Biochemist: The target is a polymerase nucleotidyl transferase domain-containing protein from the Patescibacteria group, possibly just one domain of it.

Target sequence: MAAKIHLDQALLSQVRHYQENLTNAGIKARLIIFGSQAKKKAKPWSDIDVCVVSDIFGKNRHTERVRLMRLTDEISLDIEPHPYHPKDLADKWDPLAQEIRKYGVAWREAAP

Starting minibinder: QNNGLTNAEKAEIGQDMLDALLEWAREDGVELDEEFVRRIREMLAEARRIEDEDAQEDAWDAVFDALGELFDRVRRQ

Backbone model:
Amino acid sequence: MAAKIHLDQALLSQVRHYQENLTNAGIKARLIIFGSQAKKKAKPWSDIDVCVVSDIFGKNRHTERVRLMRLTDEISLDIEPHPYHPKDLADKWDPLAQEIRKYGVAWREAAP
Amino acid sequence: QNNGLTNAEKAEIGQDMLDALLEWAREDGVELDEEFVRRIREMLAEARRIEDEDAQEDAWDAVFDALGELFDRVRRQ
């Protein structure tokens, strides 16, 4: 468990809701929350960056991002989804992938 | 920085990356250095077993650096 996790219950509830939306849409994905620490200095309260990792991504980033943005309906926090194929997380020349690998926090829904 | 992935999560994600890179290479007909791939597998297995926290973080950084090199090799073929 990371020593400096600042994820409050409201944020966790909204990410859970987003995971449910993805599941209902037939998207099996790993979610990695990132960016909140890097953005605190500029905009401390607005966006939650969520990397959505799935084998179905990596073909057309614009279309994939639009699909993921549509699944943020009914969520009160501003989720910014970022679609990634697992292979694309390895790209060391992609600064966002670097941030996700170094500072991301994986989301996992606890099973009943 | 302590907001990162756990060791188990790094192992899962690292393995997923490796598997996806190997599949991508196969689909595109890219031949990979088998010894380099074997070294990455060993690095993945070893990183989980390191007890010293700083040394373990360095080992995971090395794993992800190696996966990034593998990515570059597949893309540039």

Structural biologist: All structures and binding effects here are predictions from modelled interfaces, not measurements.

Biochemist: The first trial is M17L/F64W. Binder M17, in helix 1, rests against target L89, A90 and R101, and F64, in helix 3, also meets R101. Is the variant predicted to bind more strongly than the starting design, our initial template?

Structural biologist: No, much more weakly. The model cannot place it reliably, so there are no new contacts to interpret. Branched leucine may lack methionine's reach, or tryptophan may be too bulky, but the pair cannot be separated.

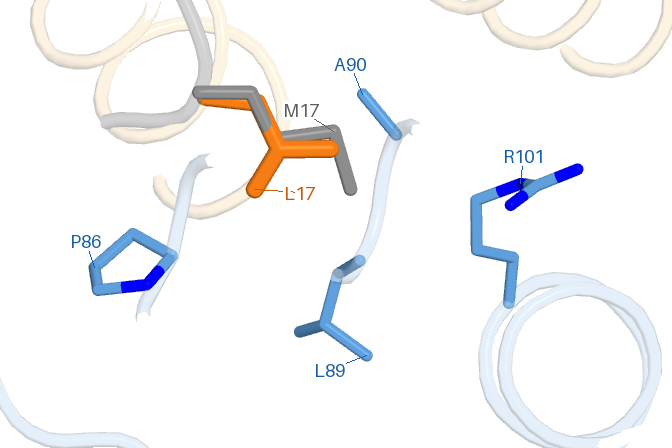
M17L near target P86, L89, A90 and R101, with the old side chain gray, the new one orange and target residues blue. The close-ups each come from a single predicted structure, whose polar contacts are dashed; the description keeps to bonds found in a majority of the models.

Biochemist: Next is I13F, in helix 1, where the isoleucine lies against target R30. Would the predictions prefer it over the template?

Structural biologist: No, neither comes out ahead. Phenylalanine keeps R30 and also reaches target I32. There seems to be room for a ring, but the added contact brings no clear benefit, and I13 stays.

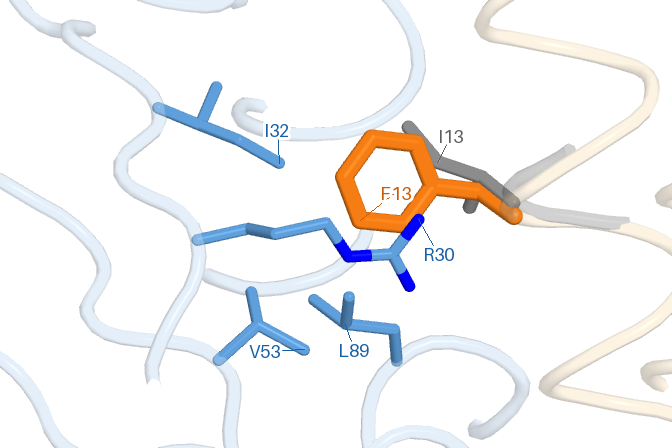
I13F with target R30, I32, V53 and L89.

Biochemist: Binder F71, in helix 3, sits against target K87, A90 and D91. Does F71Y leave the predicted affinity unchanged?

Structural biologist: No, predicted affinity increases. Tyrosine keeps those contacts and adds a hydrogen bond to target D88. The likely advantage is that the ring retains its fit while the hydroxyl finds a carboxylate partner. F71Y enters the template.

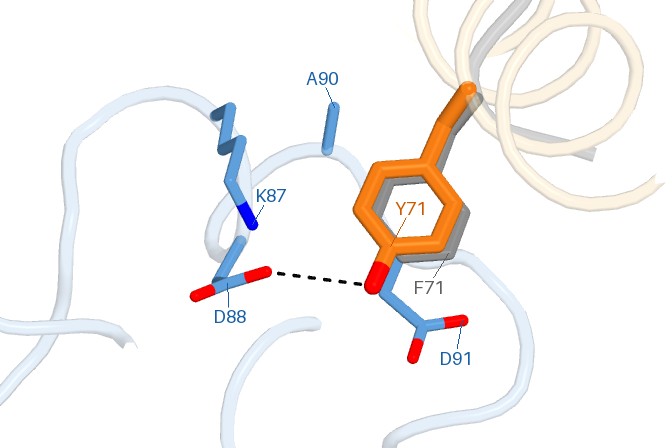
F71Y with target K87, D88, A90 and D91.

Biochemist: Also in helix 3, E69 forms a salt bridge with target K92. Can you tell me whether E69D improves or worsens modelled binding?

Structural biologist: It improves it. The shorter aspartate keeps the bridge, while binder D65 gains one to K92 and binder D72 loses its own. I infer that the lysine settles into a better arrangement among these acids. E69D is carried forward alongside F71Y.

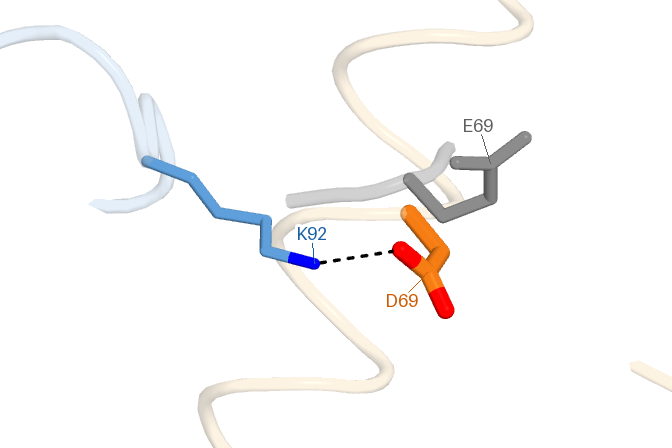
E69D with target K92.

Biochemist: Binder L21, in helix 1, contacts target K87. Sort L21F into a bin: predicted stronger, weaker or unchanged.

Structural biologist: Weaker, by a wide margin, and no dependable bound structure emerges. Both residues are hydrophobic, so shape is the likelier problem. A rigid ring might crowd the target or disturb the binder's own helices. L21 remains.

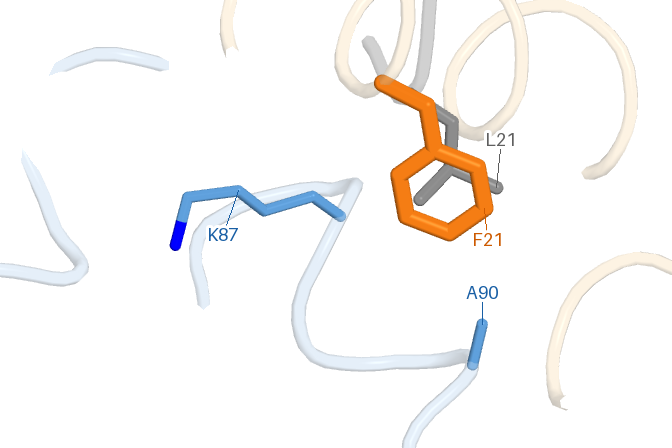
L21F with target K87 and A90.

Biochemist: Now E12I/Y71W. Binder E12, in helix 1, pairs with target R30, while Y71 lies against target K87, A90 and D91 and hydrogen-bonds to D88. Is this a stronger predicted binder than the template?

Structural biologist: No, weaker. I12 only grazes R30. W71 still bonds to D88 and meets A90 and D91, but loses K87. Binder R75 also loses its salt bridge to target D91, and binder D72 no longer sits close to that like charge. The larger ring may shift this patch, though this trial alone cannot assign blame. Neither edit is kept.

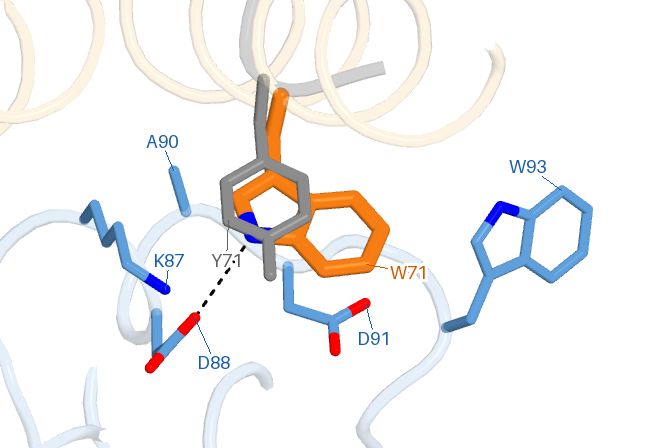
Y71W with target K87, D88, A90, D91 and W93.

Biochemist: Binder E57, in helix 3, just brushes target K102. Would E57Q be preferred for engaging the target?

Structural biologist: No, the two are predicted to bind about equally. The neutral glutamine has no persistent partner on the target. The original charge was probably too peripheral to contribute much, and the template is unchanged.

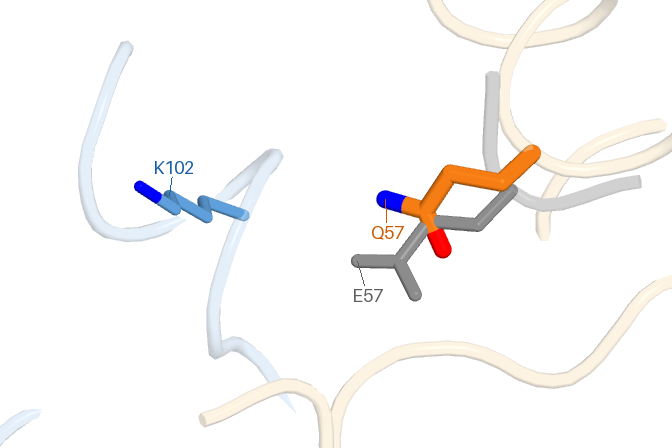
E57Q with target K102.

Biochemist: Q1, at the binder's N-terminus, makes glancing contact with target K102 and Y103. Does Q1L leave affinity intact?

Structural biologist: Yes, predicted affinity is intact. Leucine skims target A2 instead. That switch suggests a mobile end with no settled place to bury a hydrophobic side chain. We keep Q1.

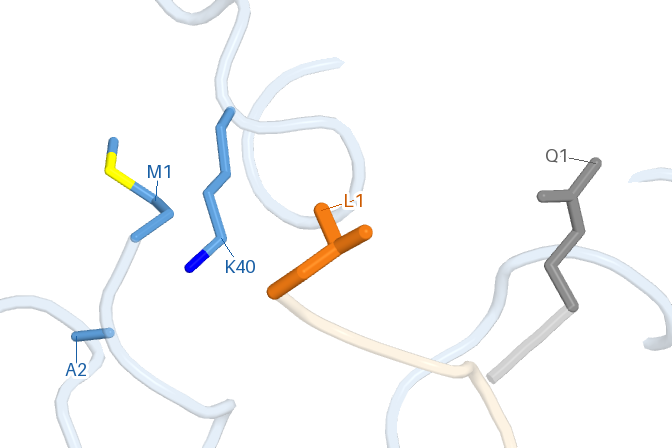
Q1L with target M1, A2 and K40, the old binder overlaid on the new pose.

Biochemist: What about E12I alone, replacing the binder glutamate that bridges to target R30? Does it improve or worsen modelled binding?

Structural biologist: Neither, it looks neutral, and E12 stays. Isoleucine makes only faint contact with R30, so this bridge appears dispensable, perhaps because binder D16 also pairs with that arginine. It also points to Y71W, alone or in combination, as the source of the earlier E12I/Y71W loss.

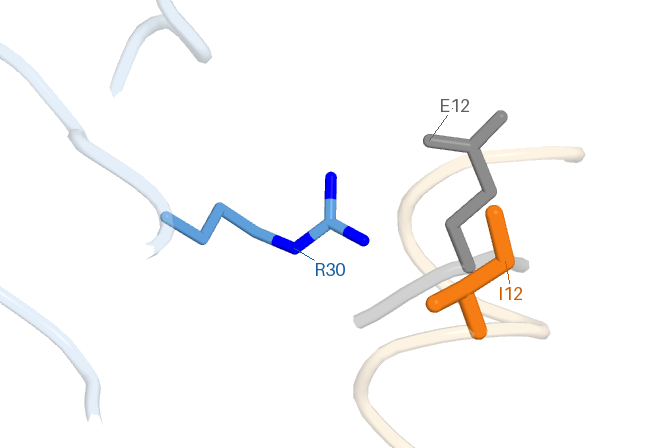
E12I with target R30.

Biochemist: Take W24Y/F64Q. Binder W24, in helix 1, leans on target K87, and F64 on target R101. Which predicted bin: stronger, weaker or no change?

Structural biologist: Much weaker. Yet Y24 still meets K87 and Q64 still meets R101, so the list of partners does not explain it. Large aromatic faces can cover the long stems of lysine and arginine, and a smaller ring or an amide may do that less well. We cannot tell which edit matters more, and neither is kept.

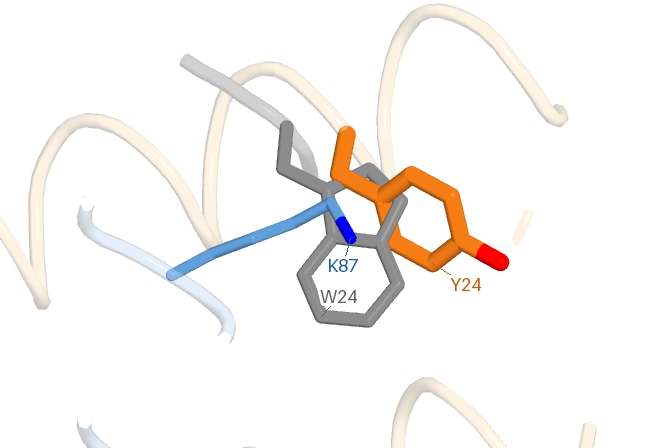
W24Y with target K87.

Biochemist: Next is Q1I, replacing the terminal glutamine that lightly touches target K102 and Y103. Is that variant expected to bind more strongly?

Structural biologist: No, equivalently. Isoleucine finds no lasting contact, and although binder E12 picks up a salt bridge to target R108, there is no net gain. As with leucine, this end seems to matter little. Q1 stays.

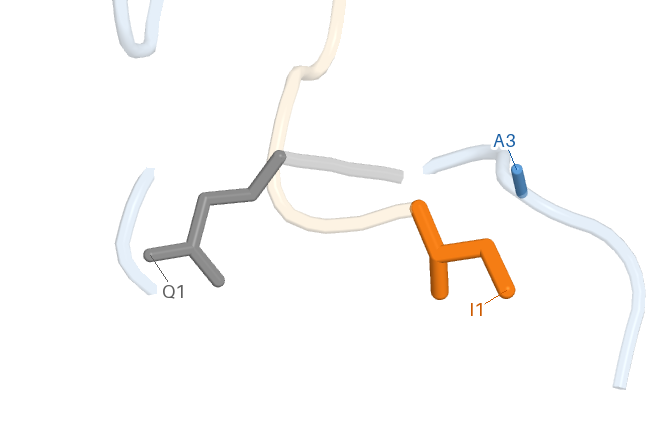
Q1I with target A3, the old binder overlaid on the new pose.

Biochemist: Then L21F/Y71D. Binder L21 contacts target K87, and Y71 covers target K87, A90 and D91 while bonding to D88. Would the predictions favor this over the template?

Structural biologist: No, they strongly favor the template, and the variant's placement is too uncertain to read. Aspartate would remove the ring and put negative charge near target D88 and D91, which sounds unfavorable. But L21F already causes a large drop alone, so we cannot judge Y71D separately.

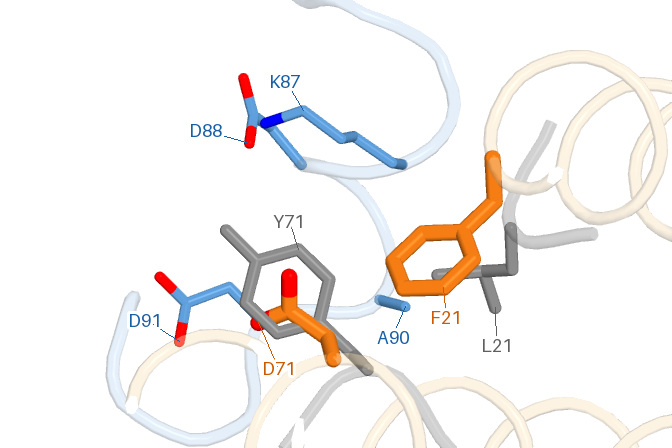
L21F/Y71D with target K87, D88, A90 and D91.

Biochemist: Binder D16, in helix 1, forms a salt bridge with target R30. Does D16G preserve the predicted affinity?

Structural biologist: No, it drops sharply. Glycine loses the bridge and makes only slight contact with target P86. The missing charge probably matters, and glycine's flexibility may also loosen the helix. The edit is discarded.

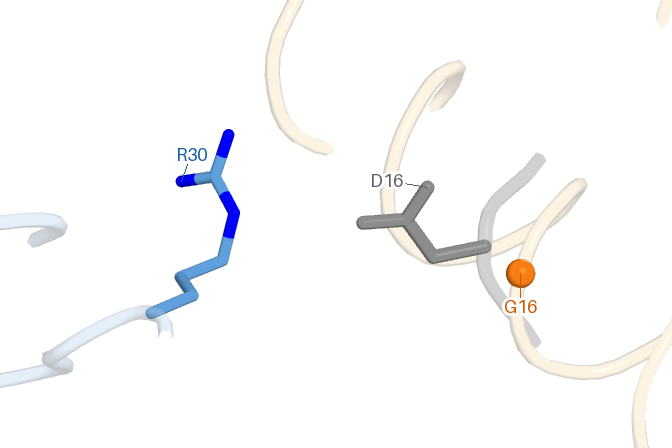
D16G with target R30.

Biochemist: Binder M17 nestles against target L89, A90 and R101. Does M17S improve or worsen binding in the model?

Structural biologist: It worsens it greatly. Serine hydrogen-bonds to the backbone of target P86 but gives up methionine's contacts, and binder Y71 loses target A90 too. A small polar group apparently cannot replace the nonpolar bulk filling this spot. M17 remains.

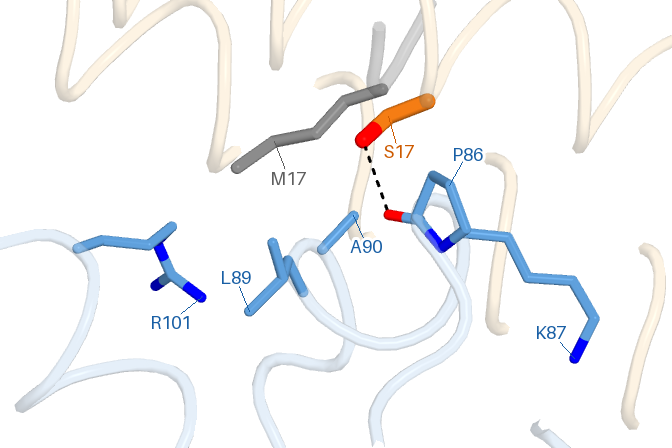
M17S with target P86, K87, L89, A90 and R101.

Biochemist: Now D16E/D72E. Binder D16 pairs with target R30, and D72, in helix 3, sits near the like charge of target D91. Is the prediction stronger, weaker or unchanged?

Structural biologist: Stronger. E16 keeps the R30 bridge. E72 remains near D91 but hydrogen-bonds to target W93, a contact D72 makes in the starting design and lacks in the template. Longer side chains may reach their partners more comfortably, and glutamate suits helices better than aspartate. Neither edit can take sole credit, and both join the template.

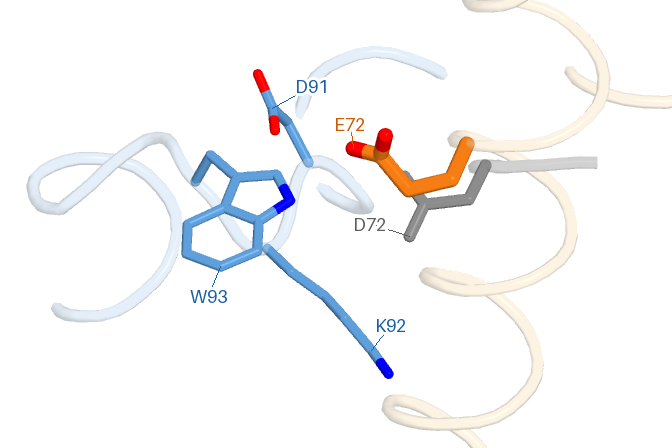
D72E with target D91, K92 and W93.

Biochemist: Binder E16 now holds that salt bridge to target R30. Is E16Q a stronger predicted binder than the template?

Structural biologist: No, weaker. Glutamine rests against target P86 and the bridge is gone. Since it is nearly the same size as glutamate, the loss points to the negative charge, consistent with D16G. E16 stays.

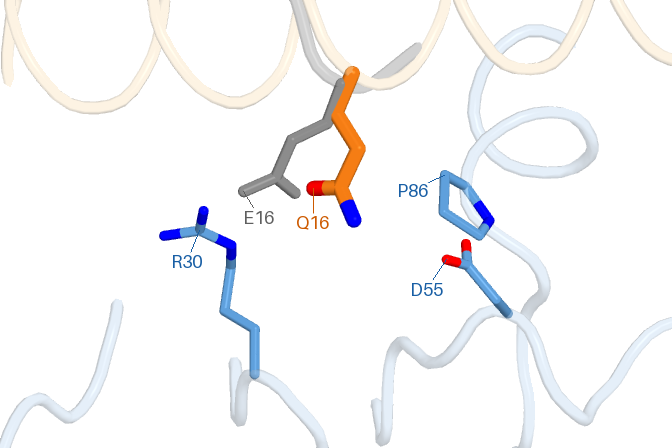
E16Q with target R30, D55 and P86.

Biochemist: Which design is best overall?

Structural biologist: The one carrying D16E/E69D/F71Y/D72E. It is predicted to bind far better than the start, and its modelled interface is confident.

Final sequence: QNNGLTNAEKAEIGQEMLDALLEWAREDGVELDEEFVRRIREMLAEARRIEDEDAQEDAWDAVFDALGDLYERVRRQ

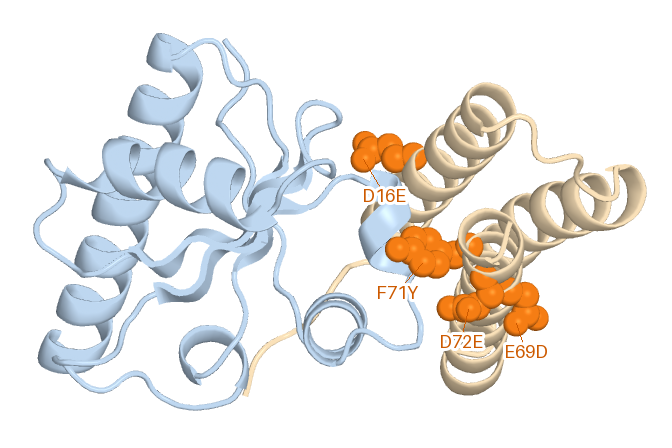
The whole final complex, with the target pale blue, the binder pale orange and side chains that differ from the start as orange spheres.

Biochemist: So what does this target want from a binder?

Structural biologist: The predictions favor close-fitting nonpolar side chains over the target's stretch from P86 to A90, with well-placed acids around them. On the binder, that means methionine at 17 against target L89 and A90, leucine at 21 against K87, and tyrosine at 71, whose ring covers this patch while bonding to D88. Binder W24 and F64 are worth retaining against target K87 and R101, although they are only changed alongside other edits. Binder L5 makes a backbone hydrogen bond to target G104, but its importance is untested.

Among the acids, the predictions favor a negative charge at binder 16 for target R30, and aspartate at 69, sharing target K92 with binder D65. Glutamate at 72 reaches target W93 and is favored together with glutamate at 16. The edits tried at binder 1, 12, 13 and 57 make little difference on their own.

They disfavor removing the charge at 16, shrinking 17 to serine, putting phenylalanine at 21 and, probably, tryptophan at 71. A new hydrogen bond seems to help when the surrounding fit is preserved, as with F71Y, but does not make up for losing that fit, as with M17S.